Designing a helical minibinder for a nucleotidyl transferase domain

A tryptophan stands out on one helix of our target, a bacterial polymerase nucleotidyl transferase domain-containing protein. The site also includes acidic side chains and a hydrophobic patch, and a 90-residue minibinder meets it with two helices.

The target sequence: MDVRTVIDGMNRNLKLRFSDYRGVYFFGSRQRGDFQEDSDYDLVFVFDGKPDWRKEDQIRDIVYQHALEYDVIIDGKYYAQDEIEHYRTPFCEIVYKEGKFYGV

The starting binder: NEKKEKTIELIRELELIDKELRAKQKEMSKLEREFDRLYEILMNAEGDPEKASKIKEKLINVAEEMYDARMSFRSLFRKFIALKKELKAQ

Modelled complex:
């Protein structure tokens, strides 16, 4: 499956539902090209502010439905843009430095 | 008939696994939030080795639960996809 196809669908849907959605970082083994056929897509979905529990639930449902539609396993996380760009955690630093960003 | 019964069985199994996958997603989300909360406490525990040690133990436990939930989710998702393909072939 072309990663652009998976991401474009999610970006379109998430932008439609959430005006503060900014895009997604694609990282991990699939982005690097050293993955097994059934490896997860490692994705960090970025918003202006960190989604609260209720909003995150809605985002997860959308991502889940796209994962089912495209027959792919998505390991998704949800962060504020500021957290990624300012390296709130070592994970955020890895995502920012090594990931490829697909904006809306 | 036998083909019709198999189709009904597949649909029911897919519905059950869908519920399990959704429940696992919520479990994973809760564990991720707990991990982030504990991580922040650890980063603020500099200079208190006993507190830091207790928080590290909790982080390890949560990480193990996160790993188990992720593996369960992957297994269920692969089964779901396989059954979807089988249903489509009906």

All structures and binding effects here are computed rather than measured. Each design changes the template, meaning the best binder so far, and its changes carry forward only if predicted binding improves.

Q: In the binder's first helix, Ser29 touches target Trp53 and hydrogen-bonds to Glu56 and Arg60. In its second, Lys84 bonds to target Asp71 and the Leu68 backbone. If we change serine 29 to glutamine and lysine 84 to arginine, which way does predicted binding move?

A: Sharply downward. Gln29 keeps the hydrogen bonds but leaves Trp53, while Arg84 merely rests against Leu68. Either loss could be responsible.

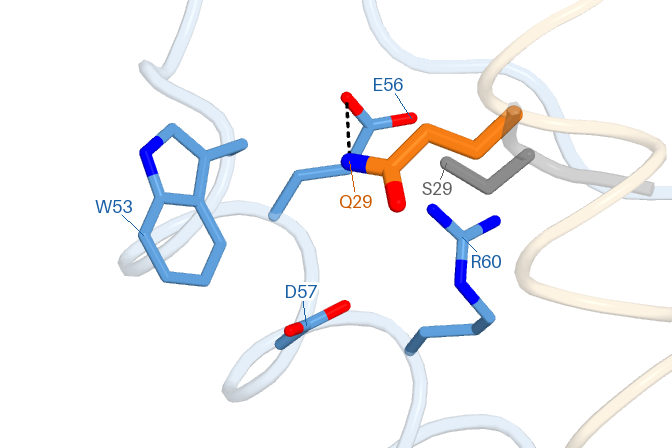
Serine 29 (gray) to glutamine (orange), with target Trp53, Glu56 and Arg60 in blue. The close-ups each come from a single predicted structure, whose polar contacts are dashed; the text follows the consensus of the predictions, so the two can differ.

Q: Binder Tyr39 lies against target loop residues Thr89 and Pro90. Is predicted binding preserved, improved or reduced on changing tyrosine 39 to phenylalanine?

A: Reduced. Phe39 makes no lasting contact, suggesting that without the hydroxyl the ring lacks the reach or polarity to stay on this loop.

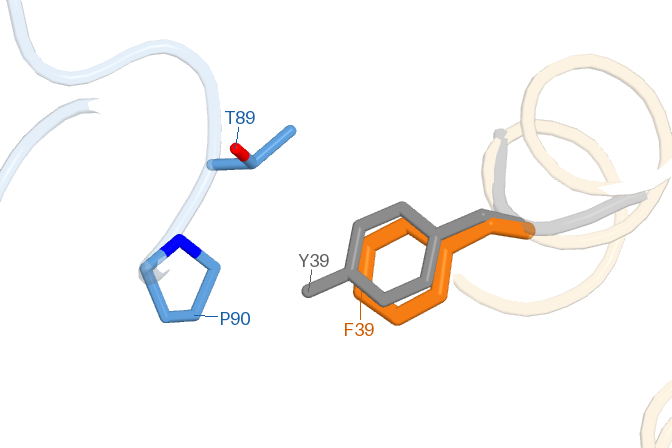
Tyrosine 39 to phenylalanine, with target Thr89 and Pro90.

Q: Binder Phe77 sits on the target's hydrophobic patch of Ala67, Leu68, Val72 and Ile73, while binder Lys85 grazes target Asp71. Is it true that changing phenylalanine 77 to methionine and lysine 85 to histidine leaves predicted binding unaffected?

A: Yes, essentially. Met77 covers most of the patch, and His85 hydrogen-bonds to Asp71. Flexible methionine may substitute for the ring, though the histidine could be masking a loss.

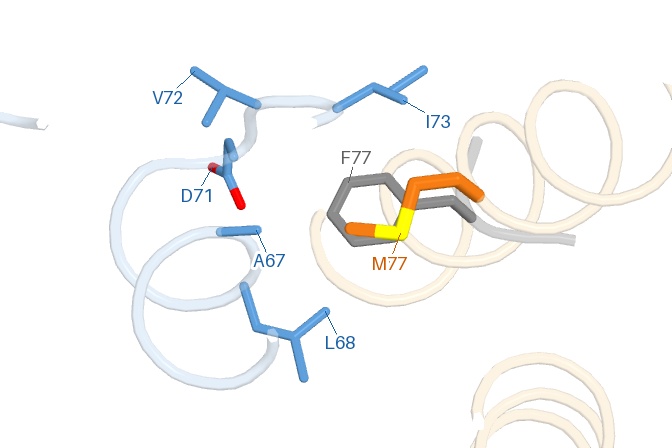
Phenylalanine 77 to methionine, with target Ala67, Leu68, Val72 and Ile73.

Q: On that same patch, can changing phenylalanine 77 to leucine be expected to benefit binding?

A: No, it is predicted to be very detrimental. The binder can no longer be placed reliably on the target. Perhaps the shorter, branched leucine cannot span the patch.

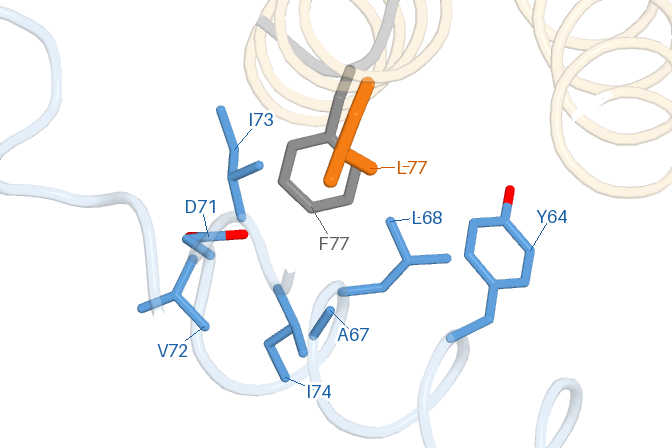
Phenylalanine 77 to leucine, with target Tyr64, Ala67, Leu68 and Ile73.

Q: Binder Arg22 forms a salt bridge with target Asp61 and leans on Tyr64. What is the impact of changing arginine 22 to methionine together with phenylalanine 77 to leucine at the patch?

A: Predicted binding strength falls greatly, and no dependable arrangement emerges. Leu77 does this alone, so we cannot judge Met22.

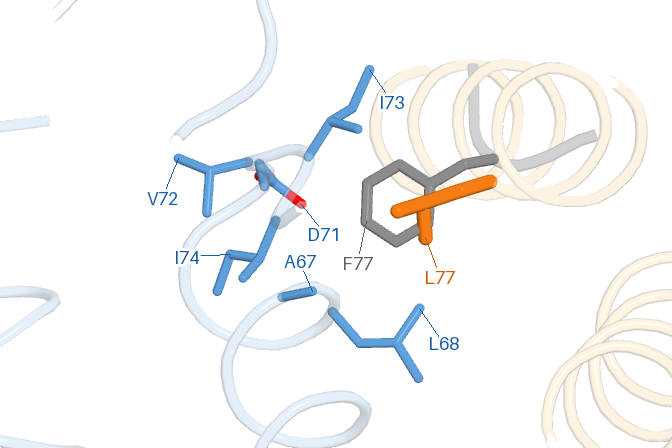
Phenylalanine 77 to leucine, with target Ala67, Leu68, Val72 and Ile73.

Q: Arg70, in the binder's second helix, pairs with target Asp40 and Asp75. Suppose we change arginine 70 to tyrosine: where does binding go?

A: Downward, by prediction. Tyr70 touches both aspartates and hydrogen-bonds to Asp40, but a neutral ring probably suits this acidic cluster less than a positive charge does.

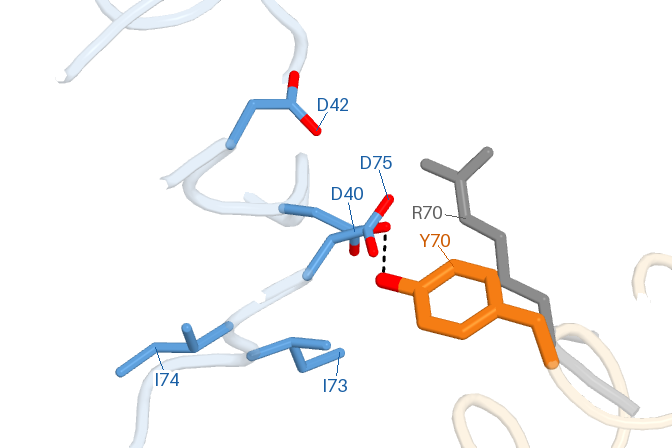
Arginine 70 to tyrosine, with target Asp40, Asp42 and Asp75.

Q: Binder Arg78 makes a salt bridge to Asp38 in a target loop. Does changing arginine 78 to tyrosine preserve, improve or reduce modelled binding?

A: It preserves it. The tyrosine lies against target Asp38 and Ile73 and hydrogen-bonds to the Asp38 backbone, which may offset the lost bridge.

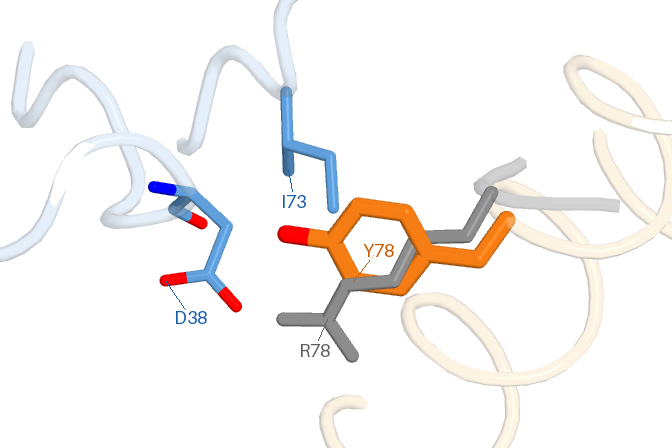
Arginine 78 to tyrosine, with target Asp38 and Ile73.

Q: Binder Asp18 hydrogen-bonds to target Tyr64, and binder Arg33 rests on target Trp53 while pairing with Glu56. Would changing aspartate 18 to asparagine and arginine 33 to histidine leave predicted binding unaffected?

A: No, it drops. Asn18 still bonds to Tyr64, and His33 hydrogen-bonds to Glu56 but loses the salt bridge and Trp53. Position 33 seems the likelier cause, though neither change is tested alone.

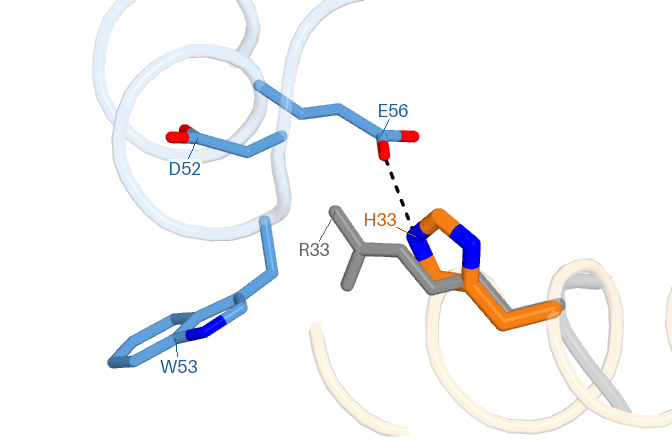
Arginine 33 to histidine, with target Asp52, Trp53 and Glu56.

Q: Binder Ser29 sits among target Trp53, Glu56 and Arg60, and binder Ile81 touches target Asp71. Can changing serine 29 to threonine and isoleucine 81 to leucine be regarded as beneficial?

A: No, the computed effect is detrimental. Leu81 still touches Asp71, but Thr29 retains only the bond to Arg60. Its extra methyl group may crowd the site, although Leu81 could share the blame.

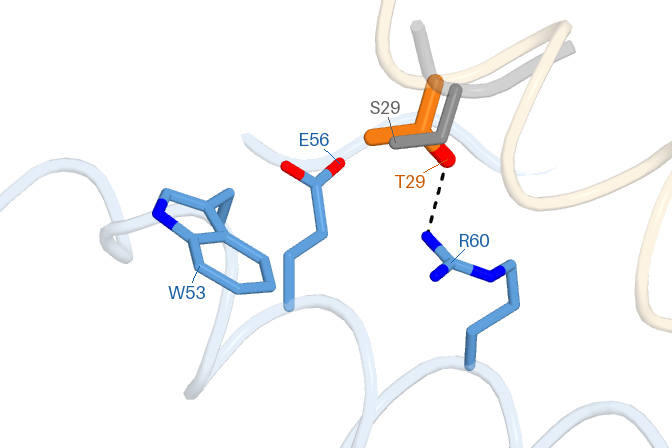
Serine 29 to threonine, with target Trp53, Glu56 and Arg60.

Q: What follows from changing serine 29 to glutamine, beside target Trp53, and phenylalanine 77 to valine, on the hydrophobic patch?

A: Expected binding strength decreases steeply. The binder's placement is too uncertain to read contacts from. Valine may be too short and glutamine too long, but their effects cannot be separated.

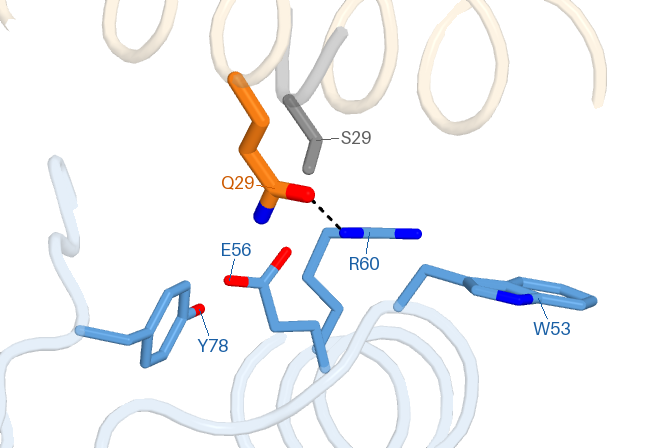
Serine 29 to glutamine, with target Trp53, Glu56, Arg60 and Tyr78.

Q: Imagine changing only serine 29 to isoleucine, where the serine bonds to target Glu56 and Arg60. Which direction does predicted binding take?

A: Far downward. Ile29 touches only Arg60, without hydrogen bonds, and neighbouring binder Lys30 loses target Trp53. This position appears to need something small and polar.

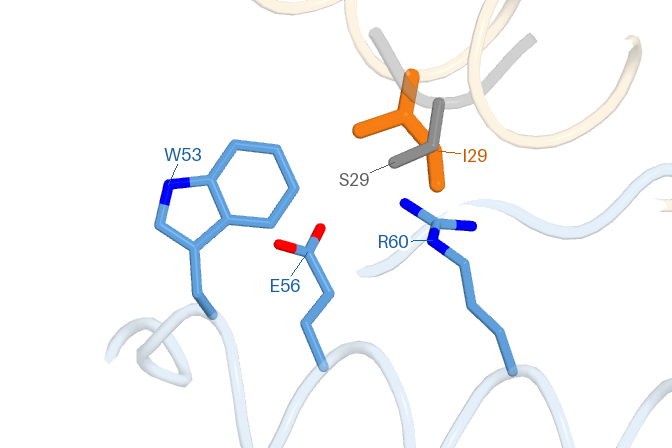
Serine 29 to isoleucine, with target Trp53, Glu56 and Arg60.

Q: Return to the salt bridge with target Asp38. Is it true that changing arginine 78 to asparagine leaves modelled binding unaffected?

A: Yes, essentially. Asn78 only brushes target Ile73. Since tyrosine is tolerated too, the bridge seems dispensable. The template is still the starting binder.

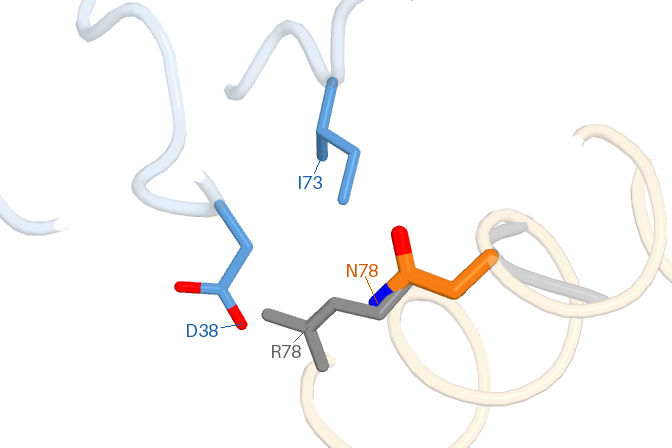
Arginine 78 to asparagine, with target Asp38 and Ile73.

Q: Binder Glu32 pairs with target Lys77 and lies near Asp75, while binder Tyr39 meets target Thr89 and Pro90. Can changing glutamate 32 to histidine and tyrosine 39 to tryptophan be considered beneficial?

A: Yes, predicted binding improves, and both changes enter the template. His32 rests against target Lys77 and Tyr79, hydrogen-bonding to the latter, and Trp39 holds the loop. Relief of repulsion from Asp75 may help, as may the broader ring, but neither change can claim the credit alone.

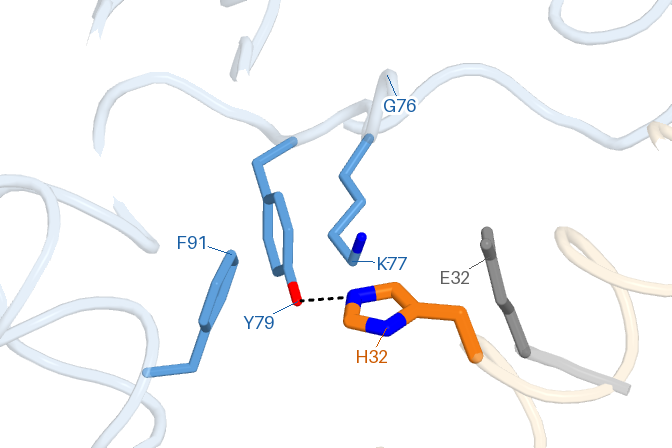
Glutamate 32 to histidine, with target Lys77, Tyr79 and Phe91.

Q: Binder Lys30 lies on target Trp53, and binder Arg74 pairs with target Asp40 and touches Ile73. Is predicted binding preserved, improved or reduced after changing lysine 30 to leucine and arginine 74 to tyrosine?

A: Greatly reduced. Leu30 finds no stable partner, Tyr74 shifts to target Asp75, and binder Arg70 loses a bridge that this template makes to target Asp42. Both lost packing and lost charge may contribute.

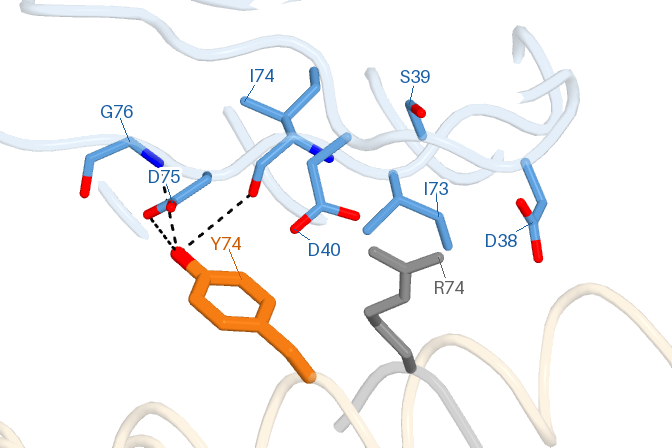
Arginine 74 to tyrosine, with target Asp40, Ile73 and Asp75.

Q: Take those same contacts with target Trp53, Asp40 and Ile73. What is the impact of changing lysine 30 to glutamate and arginine 74 to histidine?

A: Computed binding strength decreases. Glu30 keeps Trp53, and His74 keeps Ile73 and hydrogen-bonds to Asp40. Yet the salt bridge there is gone, as is binder Arg70's to target Asp42, so this acidic surface probably prefers positive partners.

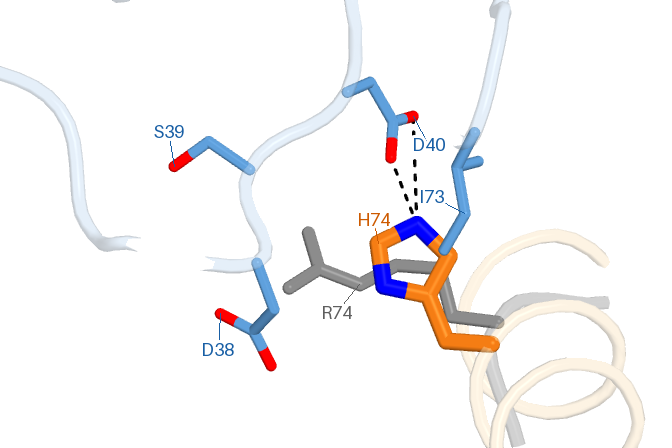
Arginine 74 to histidine, with target Asp38, Asp40 and Ile73.

Q: In this template, Asp36 hydrogen-bonds to target Tyr79, and binder Ser29 still meets target Trp53, Glu56 and Arg60. If we change serine 29 to phenylalanine and aspartate 36 to serine, where does predicted binding move?

A: Steeply downward. Phe29 presses on target Glu56 and Tyr78 without serine's hydrogen bonds, and Ser36 scarcely reaches the target. Crowding at position 29 is again plausible, perhaps compounded by the lost bond to Tyr79.

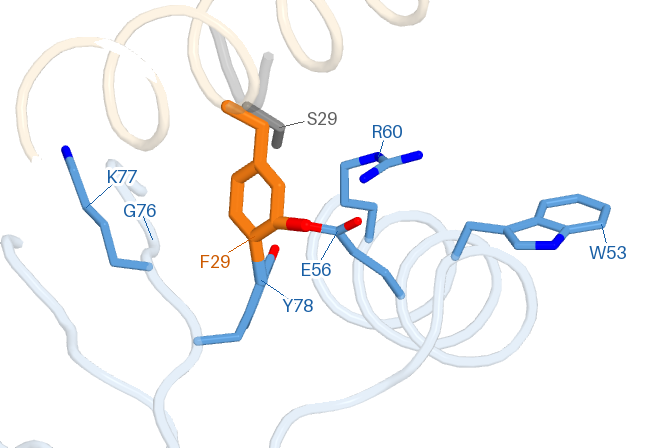
Serine 29 to phenylalanine, with target Trp53, Glu56, Arg60 and Tyr78.

Q: Binder Arg22 still engages target Asp61 and Tyr64. Does changing arginine 22 to leucine preserve, improve or reduce expected binding?

A: It reduces it greatly. Leu22 keeps Tyr64 but cannot pair with Asp61, suggesting that packing alone is insufficient here.

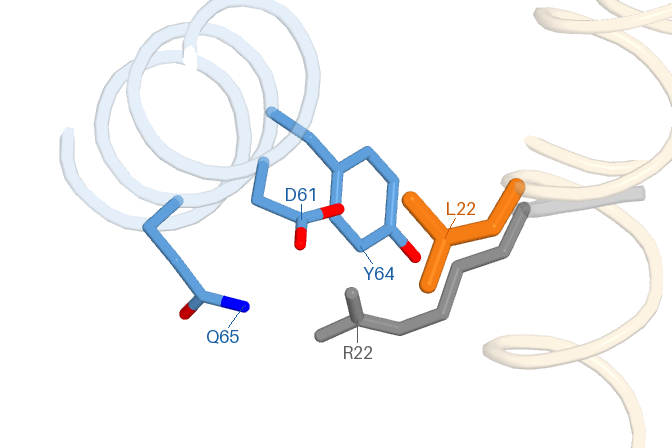
Arginine 22 to leucine, with target Asp61, Tyr64 and Gln65.

Q: Facing the same Asp61 and Tyr64, would changing arginine 22 to tyrosine leave predicted binding unaffected?

A: No, it drops a long way. Tyr22 touches Asp61 without complementing its charge and leaves Tyr64. As with leucine, the missing salt bridge is the likely cause.

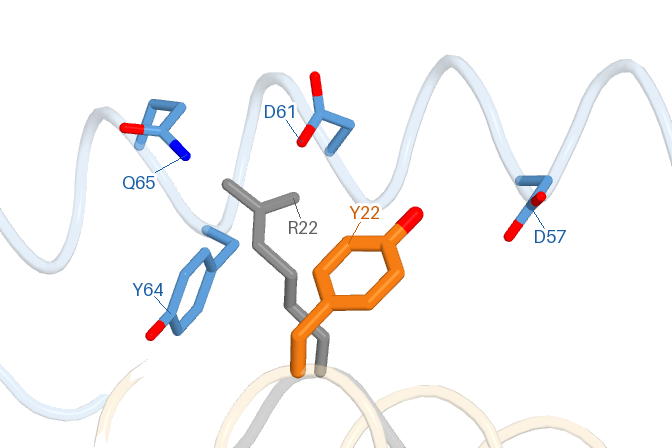
Arginine 22 to tyrosine, with target Asp57, Asp61 and Tyr64.

Q: Binder Ile81 touches target Asp71 at the edge of the hydrophobic patch. Can changing isoleucine 81 to phenylalanine be regarded as beneficial?

A: Yes, modelled binding improves, and the template takes the change. Phe81 reaches target Val72 as well as Asp71, while binder Phe77 trades those residues for target Tyr64. The two rings probably cover the patch more fully together.

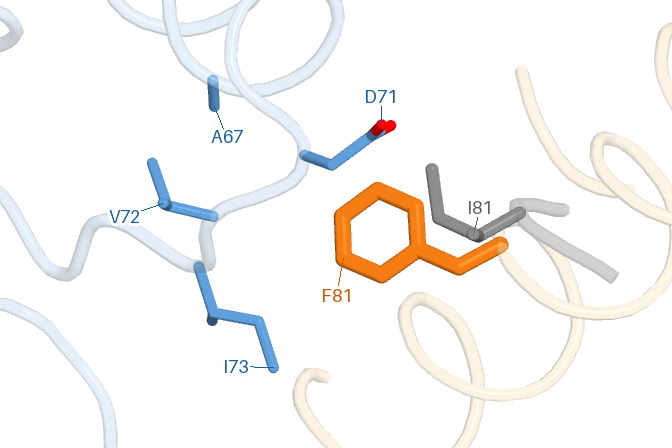
Isoleucine 81 to phenylalanine, with target Ala67, Asp71, Val72 and Ile73.

The best design overall carries His32, Trp39 and Phe81, and is predicted to bind far better than the starting binder.

Its sequence: NEKKEKTIELIRELELIDKELRAKQKEMSKLHREFDRLWEILMNAEGDPEKASKIKEKLINVAEEMYDARMSFRSLFRKFFALKKELKAQ

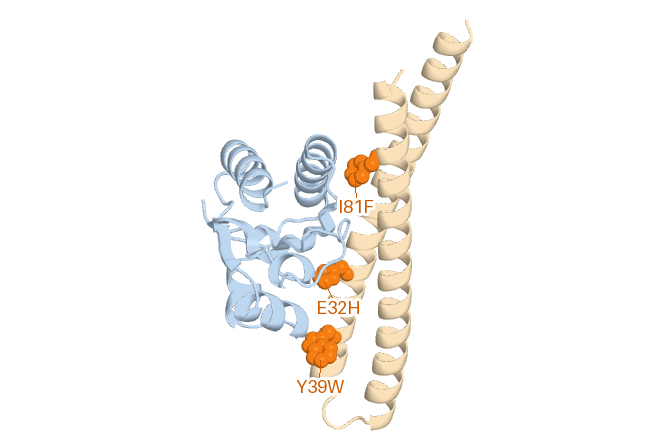
The whole final complex, with the target pale blue, the binder pale orange and the side chains that differ from the start as orange spheres.

So what does this target want? Along the binder's first helix, the predictions favor arginine at position 22, opposite target Asp61, and a small hydrogen-bonding serine at 29, among target Trp53, Glu56 and Arg60. Histidine at 32 and tryptophan at 39 are favored as a pair. Binder Lys30, Arg33 and Asp36 look worth keeping, though that evidence comes only from combined changes.

Along the second helix, the predictions favor positive charge at 70, and probably 74, facing the target's aspartates, and phenylalanines at 77 and 81 over the hydrophobic patch. Methionine may serve at 77, and position 78 tolerates both replacements tried. They argue against extra bulk at 29, neutral replacements at 22 or 70, phenylalanine at 39, and short, branched side chains at 77.